Biochemist: This site on the probable endopeptidase p60 from Blautia mixes leucines, isoleucines and aromatic rings with polar side chains and exposed backbone. How does a minibinder cover the greasy parts without stranding the polar ones?

The target: MTAQGLYDICTPVSQSEAQPGDLIFFTGTYDAGVPVTHIGIYVGNGQMIHCGHPVQYTSINSPYWQSHFYGFGRW

The starting binder: GDRELFLRVLRRMARRGGKFGRLIKKGVEELEEASEEEFLEALRELAEELEEFMENNPDEDESFAEFAVMLVHAMIEAEER

Structural biologist: The binder approaches with helices 1 and 4. Every structure and binding effect here is computed, not measured. We compare each variant with the reference, the best design so far, beginning with the starting binder.

Biochemist: Binder Glu77, on helix 4, only grazes target Val55. Would Glu77Arg bind better or worse than the reference?

Structural biologist: Neither; it is predicted to be about the same, so glutamate stays. Arginine hydrogen-bonds to the Val55 backbone, perhaps merely replacing a bond to water.

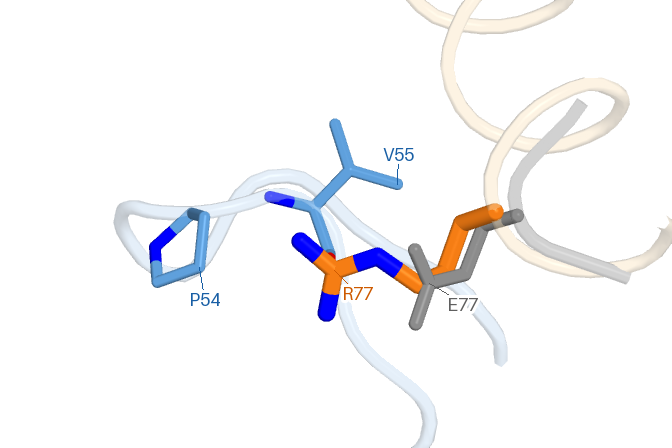
Glu77Arg beside target Pro54 and Val55, with the old side chain gray, the new one orange and target residues blue. The close-ups each come from a single predicted structure, whose polar contacts are dashed; only those that persist from model to model count as bonds in the text.

Biochemist: On helix 1, Asp2 hydrogen-bonds to target Tyr57, and Leu5 lies against target Pro20, Gly21 and Val43. Is Asp2His + Leu5Arg predicted to be an improvement?

Structural biologist: No, a step backward. The binder shifts, with histidine against Pro20. Arginine forms a salt bridge with target Asp22 but approaches the positive target Arg74. Either swap could be responsible.

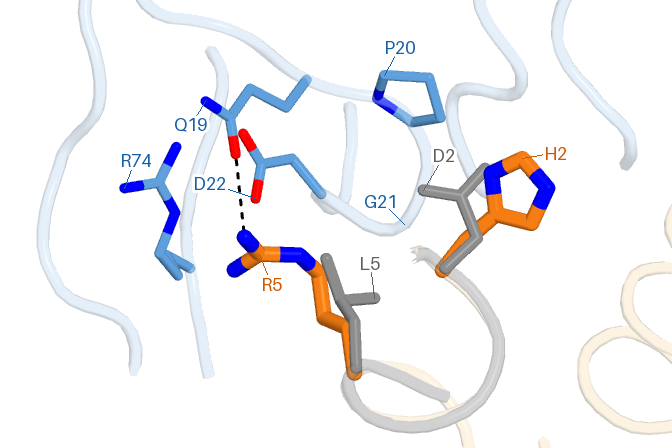
Asp2His + Leu5Arg near target Pro20, Asp22 and Arg74, with the old binder laid onto the new pose.

Biochemist: Which way does affinity move with Leu5Arg alone, replacing that same leucine?

Structural biologist: Downward, in the prediction. Arginine hydrogen-bonds to target Gln19, the binder shifts, and its Asp2 loses target Tyr57. In this reference, leucine may help hold helix 1 in place.

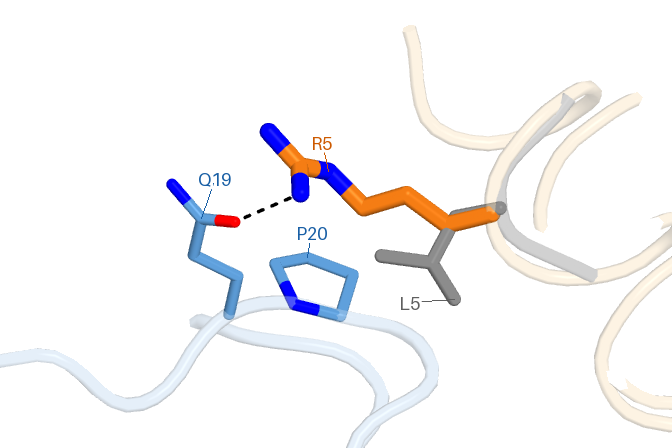
Leu5Arg near target Gln19 and Pro20, with the old binder laid onto the new pose.

Biochemist: Binder Arg12 sits near a like charge, target Arg74. Tell me if Arg12Ser compromises binding.

Structural biologist: Yes, predicted binding is severely compromised, and the binder has no reliable placement. Relieving repulsion sounds attractive, so the contacts don't explain this. Perhaps the position needs length or positive charge.

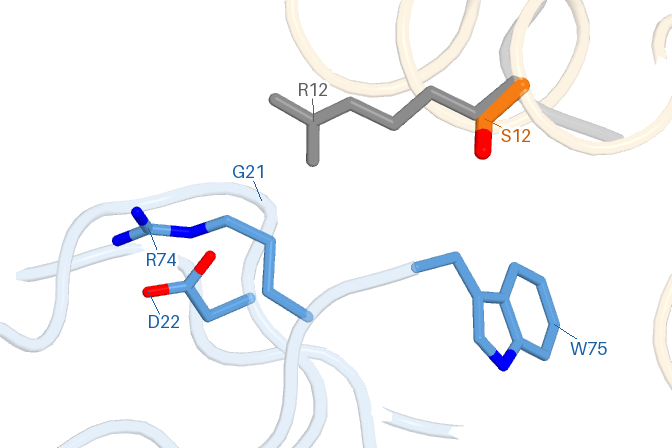
Arg12Ser laid onto the earlier pose, near target Asp22, Arg74 and Trp75.

Biochemist: Binder Met13 rests on target Trp75. Is Met13Phe a help, a hindrance or neither?

Structural biologist: Neither, really, as modelled, so methionine stays. The new ring also meets Trp75, while binder Phe67 loses it, possibly an even trade.

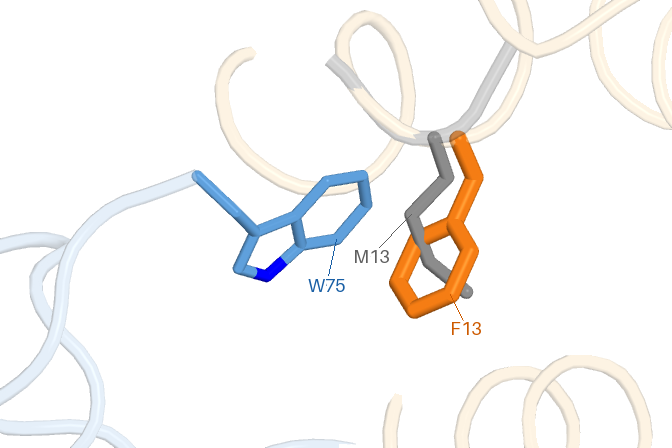
Met13Phe beside target Trp75.

Biochemist: Met70, on helix 4, just brushes target Cys51. Were the binder to carry Met70Leu, how would it fare?

Structural biologist: Better, by the prediction, and this becomes the reference. Leucine settles against target Ile41 and His50; its branched, less flexible side chain probably fits that strand surface more snugly. Elsewhere, binder Arg12 gains packing and a backbone hydrogen bond at target Trp75, and binder Glu77 reaches target Ile49.

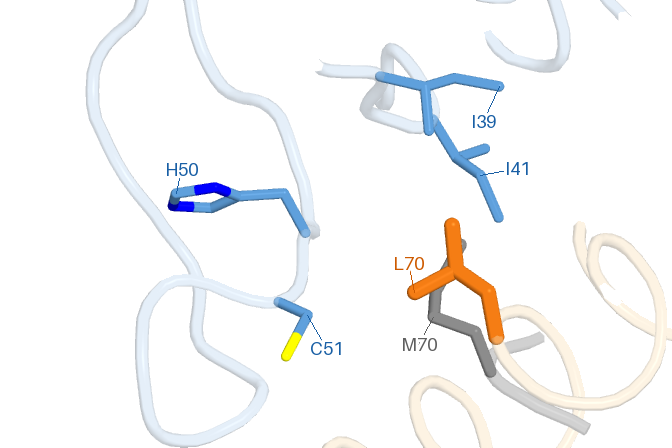
Met70Leu among target Ile39, Ile41, His50 and Cys51.

Biochemist: So Leu70 now meets target Ile41 and His50, while Asp2 still bonds to target Tyr57. Would Asp2Trp + Leu70Phe bind better or worse?

Structural biologist: Far worse than the reference, as computed. Tryptophan hardly reaches Tyr57, and the hydrogen bond is gone. Phenylalanine meets target His50 and Cys51, while binder Ala74 and Glu77 lose target Ile49. Bulk may displace helix 4, but the swaps can't be judged separately.

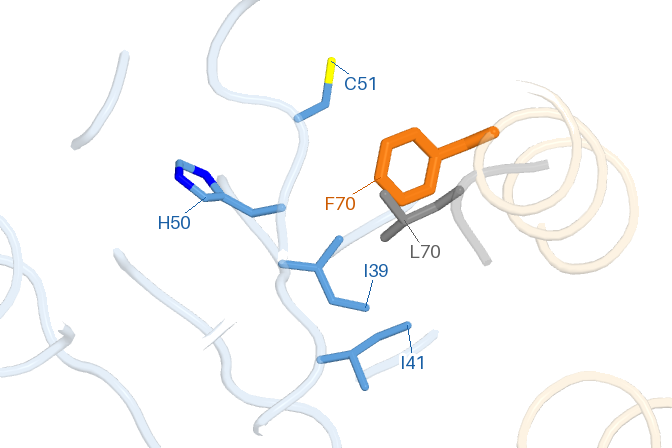
Leu70Phe among target Ile39, Ile41, His50 and Cys51.

Biochemist: Binder Arg12 holds target Trp75, and binder Ser63 touches target Leu6. Is Arg12Lys + Ser63Ala predicted to improve on the reference?

Structural biologist: Yes, an improvement, and both swaps carry forward. Lysine keeps the packing and backbone hydrogen bond at Trp75, and alanine keeps Leu6, so the contacts offer little explanation. Alanine favors helices and suits a nonpolar neighbor, which may matter, though neither swap can take sole credit.

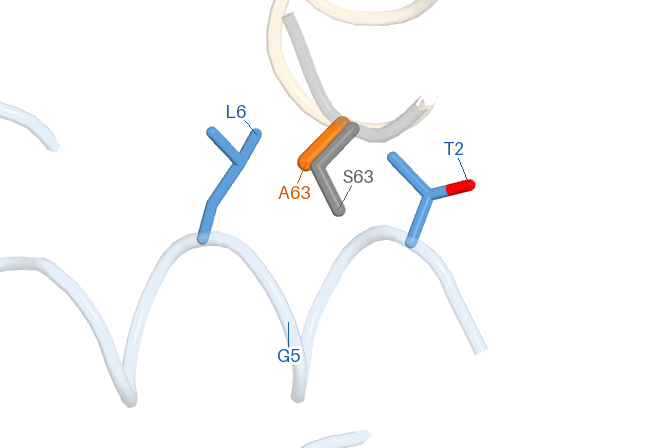
Ser63Ala beside target Thr2, Gly5 and Leu6.

Biochemist: Binder Phe6 touches target Val43 and Ile49; binder Phe67 nestles among target Leu6, Leu23, Ile41 and Trp75. Which way does affinity move with Phe6Tyr + Phe67Met?

Structural biologist: Sharply downward, in the model. Tyrosine gains a hydrogen bond to target Tyr57 but leaves Ile49, and methionine reaches only target Ile39 and Ile41. Together they seem to surrender more hydrophobic packing than the new bond repays.

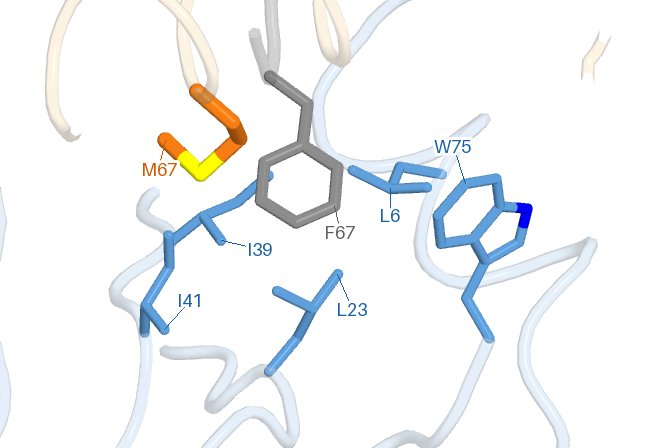
Phe67Met among target Leu6, Leu23, Ile39, Ile41 and Trp75.

Biochemist: With Asp2 bonded to target Tyr57 and Leu5 against target Pro20, Gly21 and Val43, does Asp2Thr + Leu5Phe compromise binding?

Structural biologist: Yes, predicted binding suffers. Threonine finds no lasting partner, phenylalanine retains only Gly21, and binder Phe6 comes away from target Val43 and Ile49. The pair probably loosens the start of helix 1.

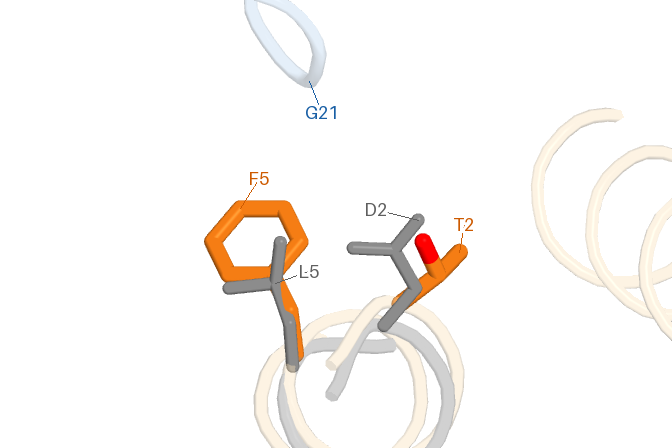
Asp2Thr + Leu5Phe with target Gly21, the old binder laid onto the new pose.

Biochemist: Binder Leu70 sits against target Ile41 and His50. What is your verdict on the reversal, Leu70Met?

Structural biologist: A predicted hindrance. Methionine keeps Ile41 but loses His50. That supports the idea that shape matters here, since both side chains are hydrophobic and similar in size.

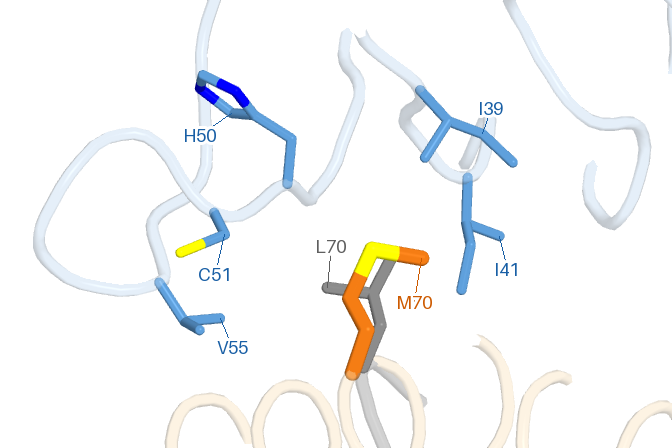
Leu70Met near target Ile41, His50, Cys51 and Val55.

Biochemist: Binder Ala78 scarcely reaches target Tyr57. How would a binder carrying Ala78Met fare?

Structural biologist: It is expected to fare much worse than the reference. Methionine does lie against Tyr57, but binder Leu70 loses target Ile41 and binder Glu77 loses target Ile49. The longer side chain may wedge helix 4 out of position.

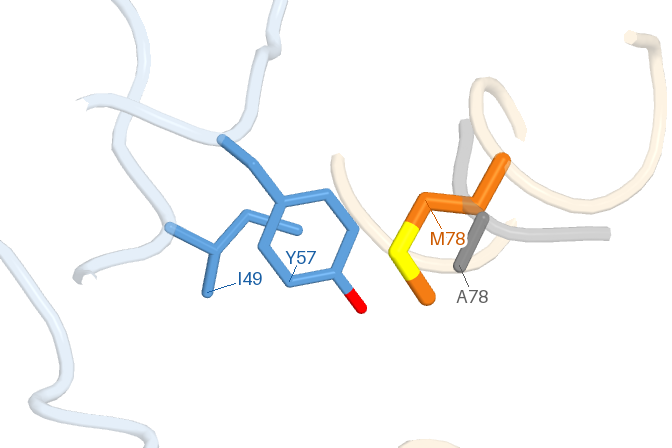
Ala78Met near target Ile49 and Tyr57, with the old binder laid onto the new pose.

Biochemist: Next door, Glu77 leans on target Ile49. Would Glu77Met bind better or worse?

Structural biologist: Far worse, the prediction says. Methionine meets target Val55 and Tyr57 instead, and binder Leu5 loses target Val43. Those changes hardly explain so large a drop. Since arginine is tolerated in the starting binder, this position may prefer a polar tip.

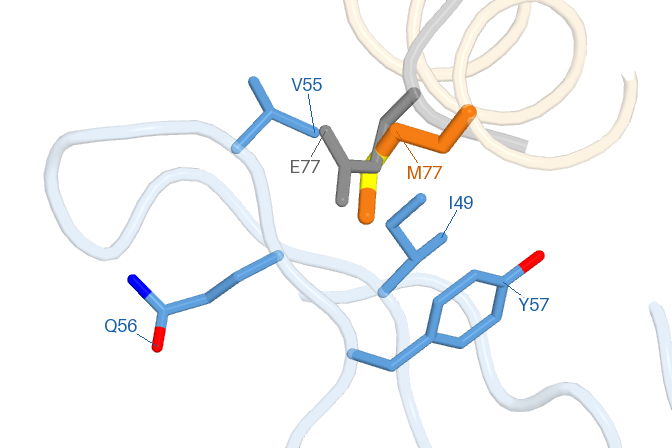
Glu77Met near target Ile49, Val55, Gln56 and Tyr57.

Biochemist: Binder Phe6 covers target Val43 and Ile49. Is Phe6His predicted to be an improvement?

Structural biologist: No, a step backward. Histidine makes no persistent contact, the binder shifts, and its Asp2 and Leu5 lose contacts too. A smaller, more polar ring seems a poor partner for those aliphatic side chains.

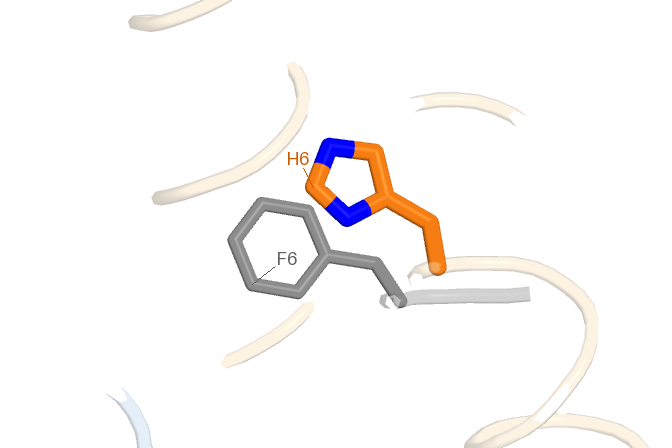
Phe6His, with the old binder laid onto the new pose and no target residue near enough to draw.

Biochemist: Binder Glu66 touches and hydrogen-bonds to target Thr2. Where does affinity go with Glu66Asp?

Structural biologist: Nowhere; predicted affinity stays about level, and glutamate remains. Aspartate preserves both interactions, suggesting that the shorter acid reaches well enough.

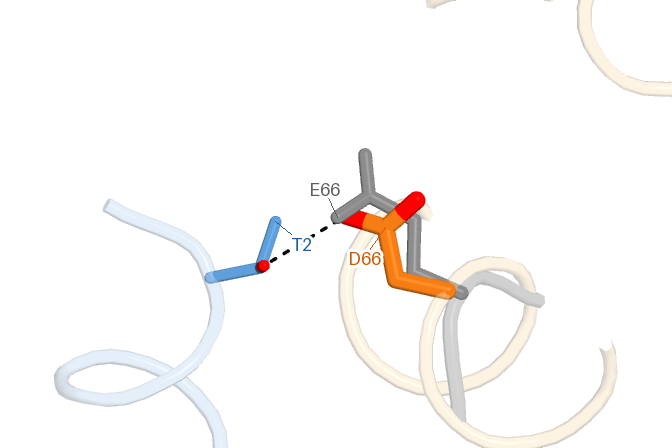
Glu66Asp beside target Thr2.

Biochemist: Binder Phe67 still sits among target Leu6, Leu23, Ile41 and Trp75. Tell me if Phe67Asp compromises binding.

Structural biologist: Yes, drastically in the prediction, which yields no trustworthy arrangement of the complex. A carboxylate there would probably shed water without finding polar partners, while also giving up the ring's packing.

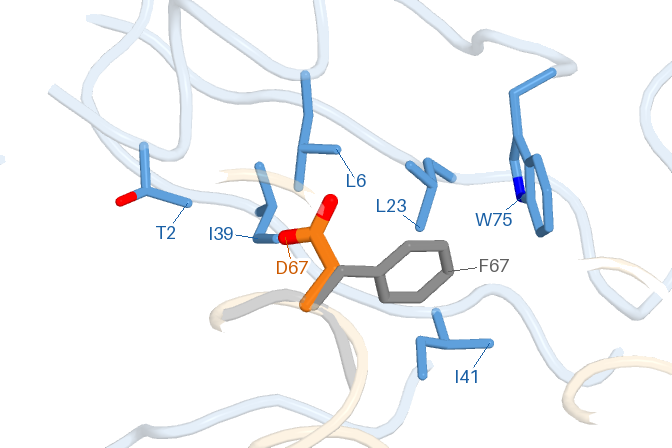
Phe67Asp laid onto the earlier pose, among target Leu6, Leu23, Ile39, Ile41 and Trp75.

Biochemist: And Phe67Leu, replacing the same ring among the same neighbors: a help, a hindrance or neither?

Structural biologist: A help, as computed, and it becomes the reference. Leucine fits against target Leu23, Ile39 and Ile41. Binder Ala63 gains a backbone-to-backbone hydrogen bond with target Met1, although binder Glu66 loses target Thr2. A compact, branched hydrophobe may let helix 4 seat better.

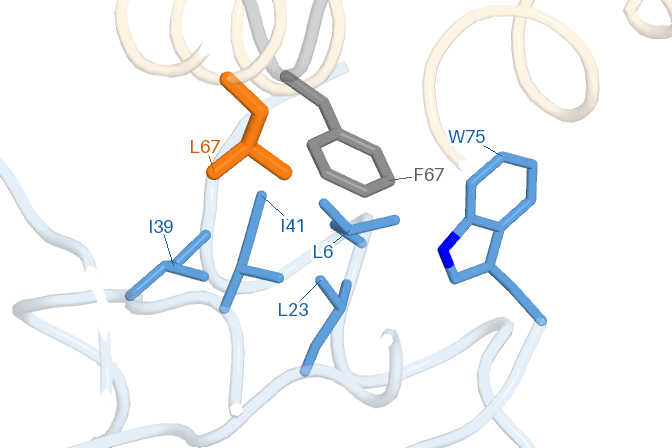
Phe67Leu among target Leu6, Leu23, Ile39, Ile41 and Trp75.

Biochemist: In this reference, Leu5 touches target Pro20 and Val43. Were it to carry Leu5Arg, how would it fare?

Structural biologist: On par with the reference, by the prediction, so leucine stays. Arginine has no settled contact, and binder Asp2 and Phe6 lose target Tyr57 and Ile49. However, binder Asp61, Glu62 and Glu66 pick up target Met1, Thr2 and Ile39, respectively, which may compensate. The cost of this swap apparently depends on the surrounding design.

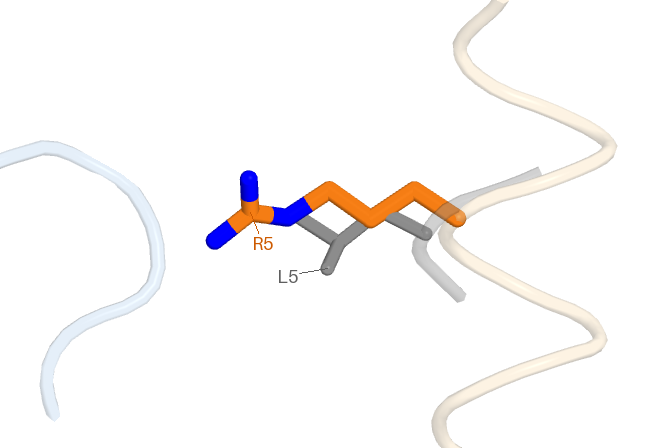
Leu5Arg, with the old binder laid onto the new pose and no target residue within drawing range.

Biochemist: Which design is best overall?

Structural biologist: The one carrying Arg12Lys + Ser63Ala + Phe67Leu + Met70Leu. It is predicted to be far better than the starting binder, with a confidently modelled interface.

Its sequence: GDRELFLRVLRKMARRGGKFGRLIKKGVEELEEASEEEFLEALRELAEELEEFMENNPDEDEAFAELAVLLVHAMIEAEER

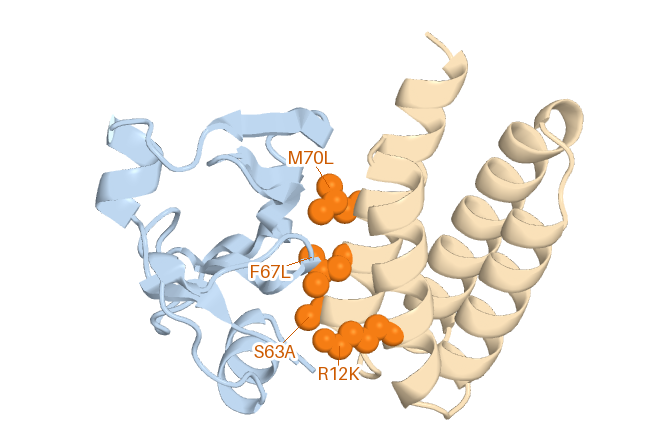
The whole final complex, with the target pale blue, the binder pale orange and side chains that differ from the start as orange spheres.

Biochemist: What does this target want from a binder?

Structural biologist: The predictions favor a closely fitted hydrophobic face on helix 4. Leucine is preferred at 67, against target Leu23, Ile39 and Ile41, and at 70, which finally meets target Ile49, His50, Cys51 and Val55. Binder Phe64, Leu71 and Ala74 complete that face, though no swap tests them.

On helix 1, they favor keeping Asp2 for its hydrogen bond to target Tyr57, Phe6 against target Ile49 and, less consistently, Leu5. Position 12 appears to want a long, positive side chain reaching target Trp75; lysine there and alanine at 63 are supported only as a pair. Position 13 accepts methionine or phenylalanine, and 66 either acid.

They argue against aspartate at 67, serine at 12, histidine at 6, and methionine at 70, 77 or 78. A new contact at the edge seems to be worth little if it unsettles the packing in the middle.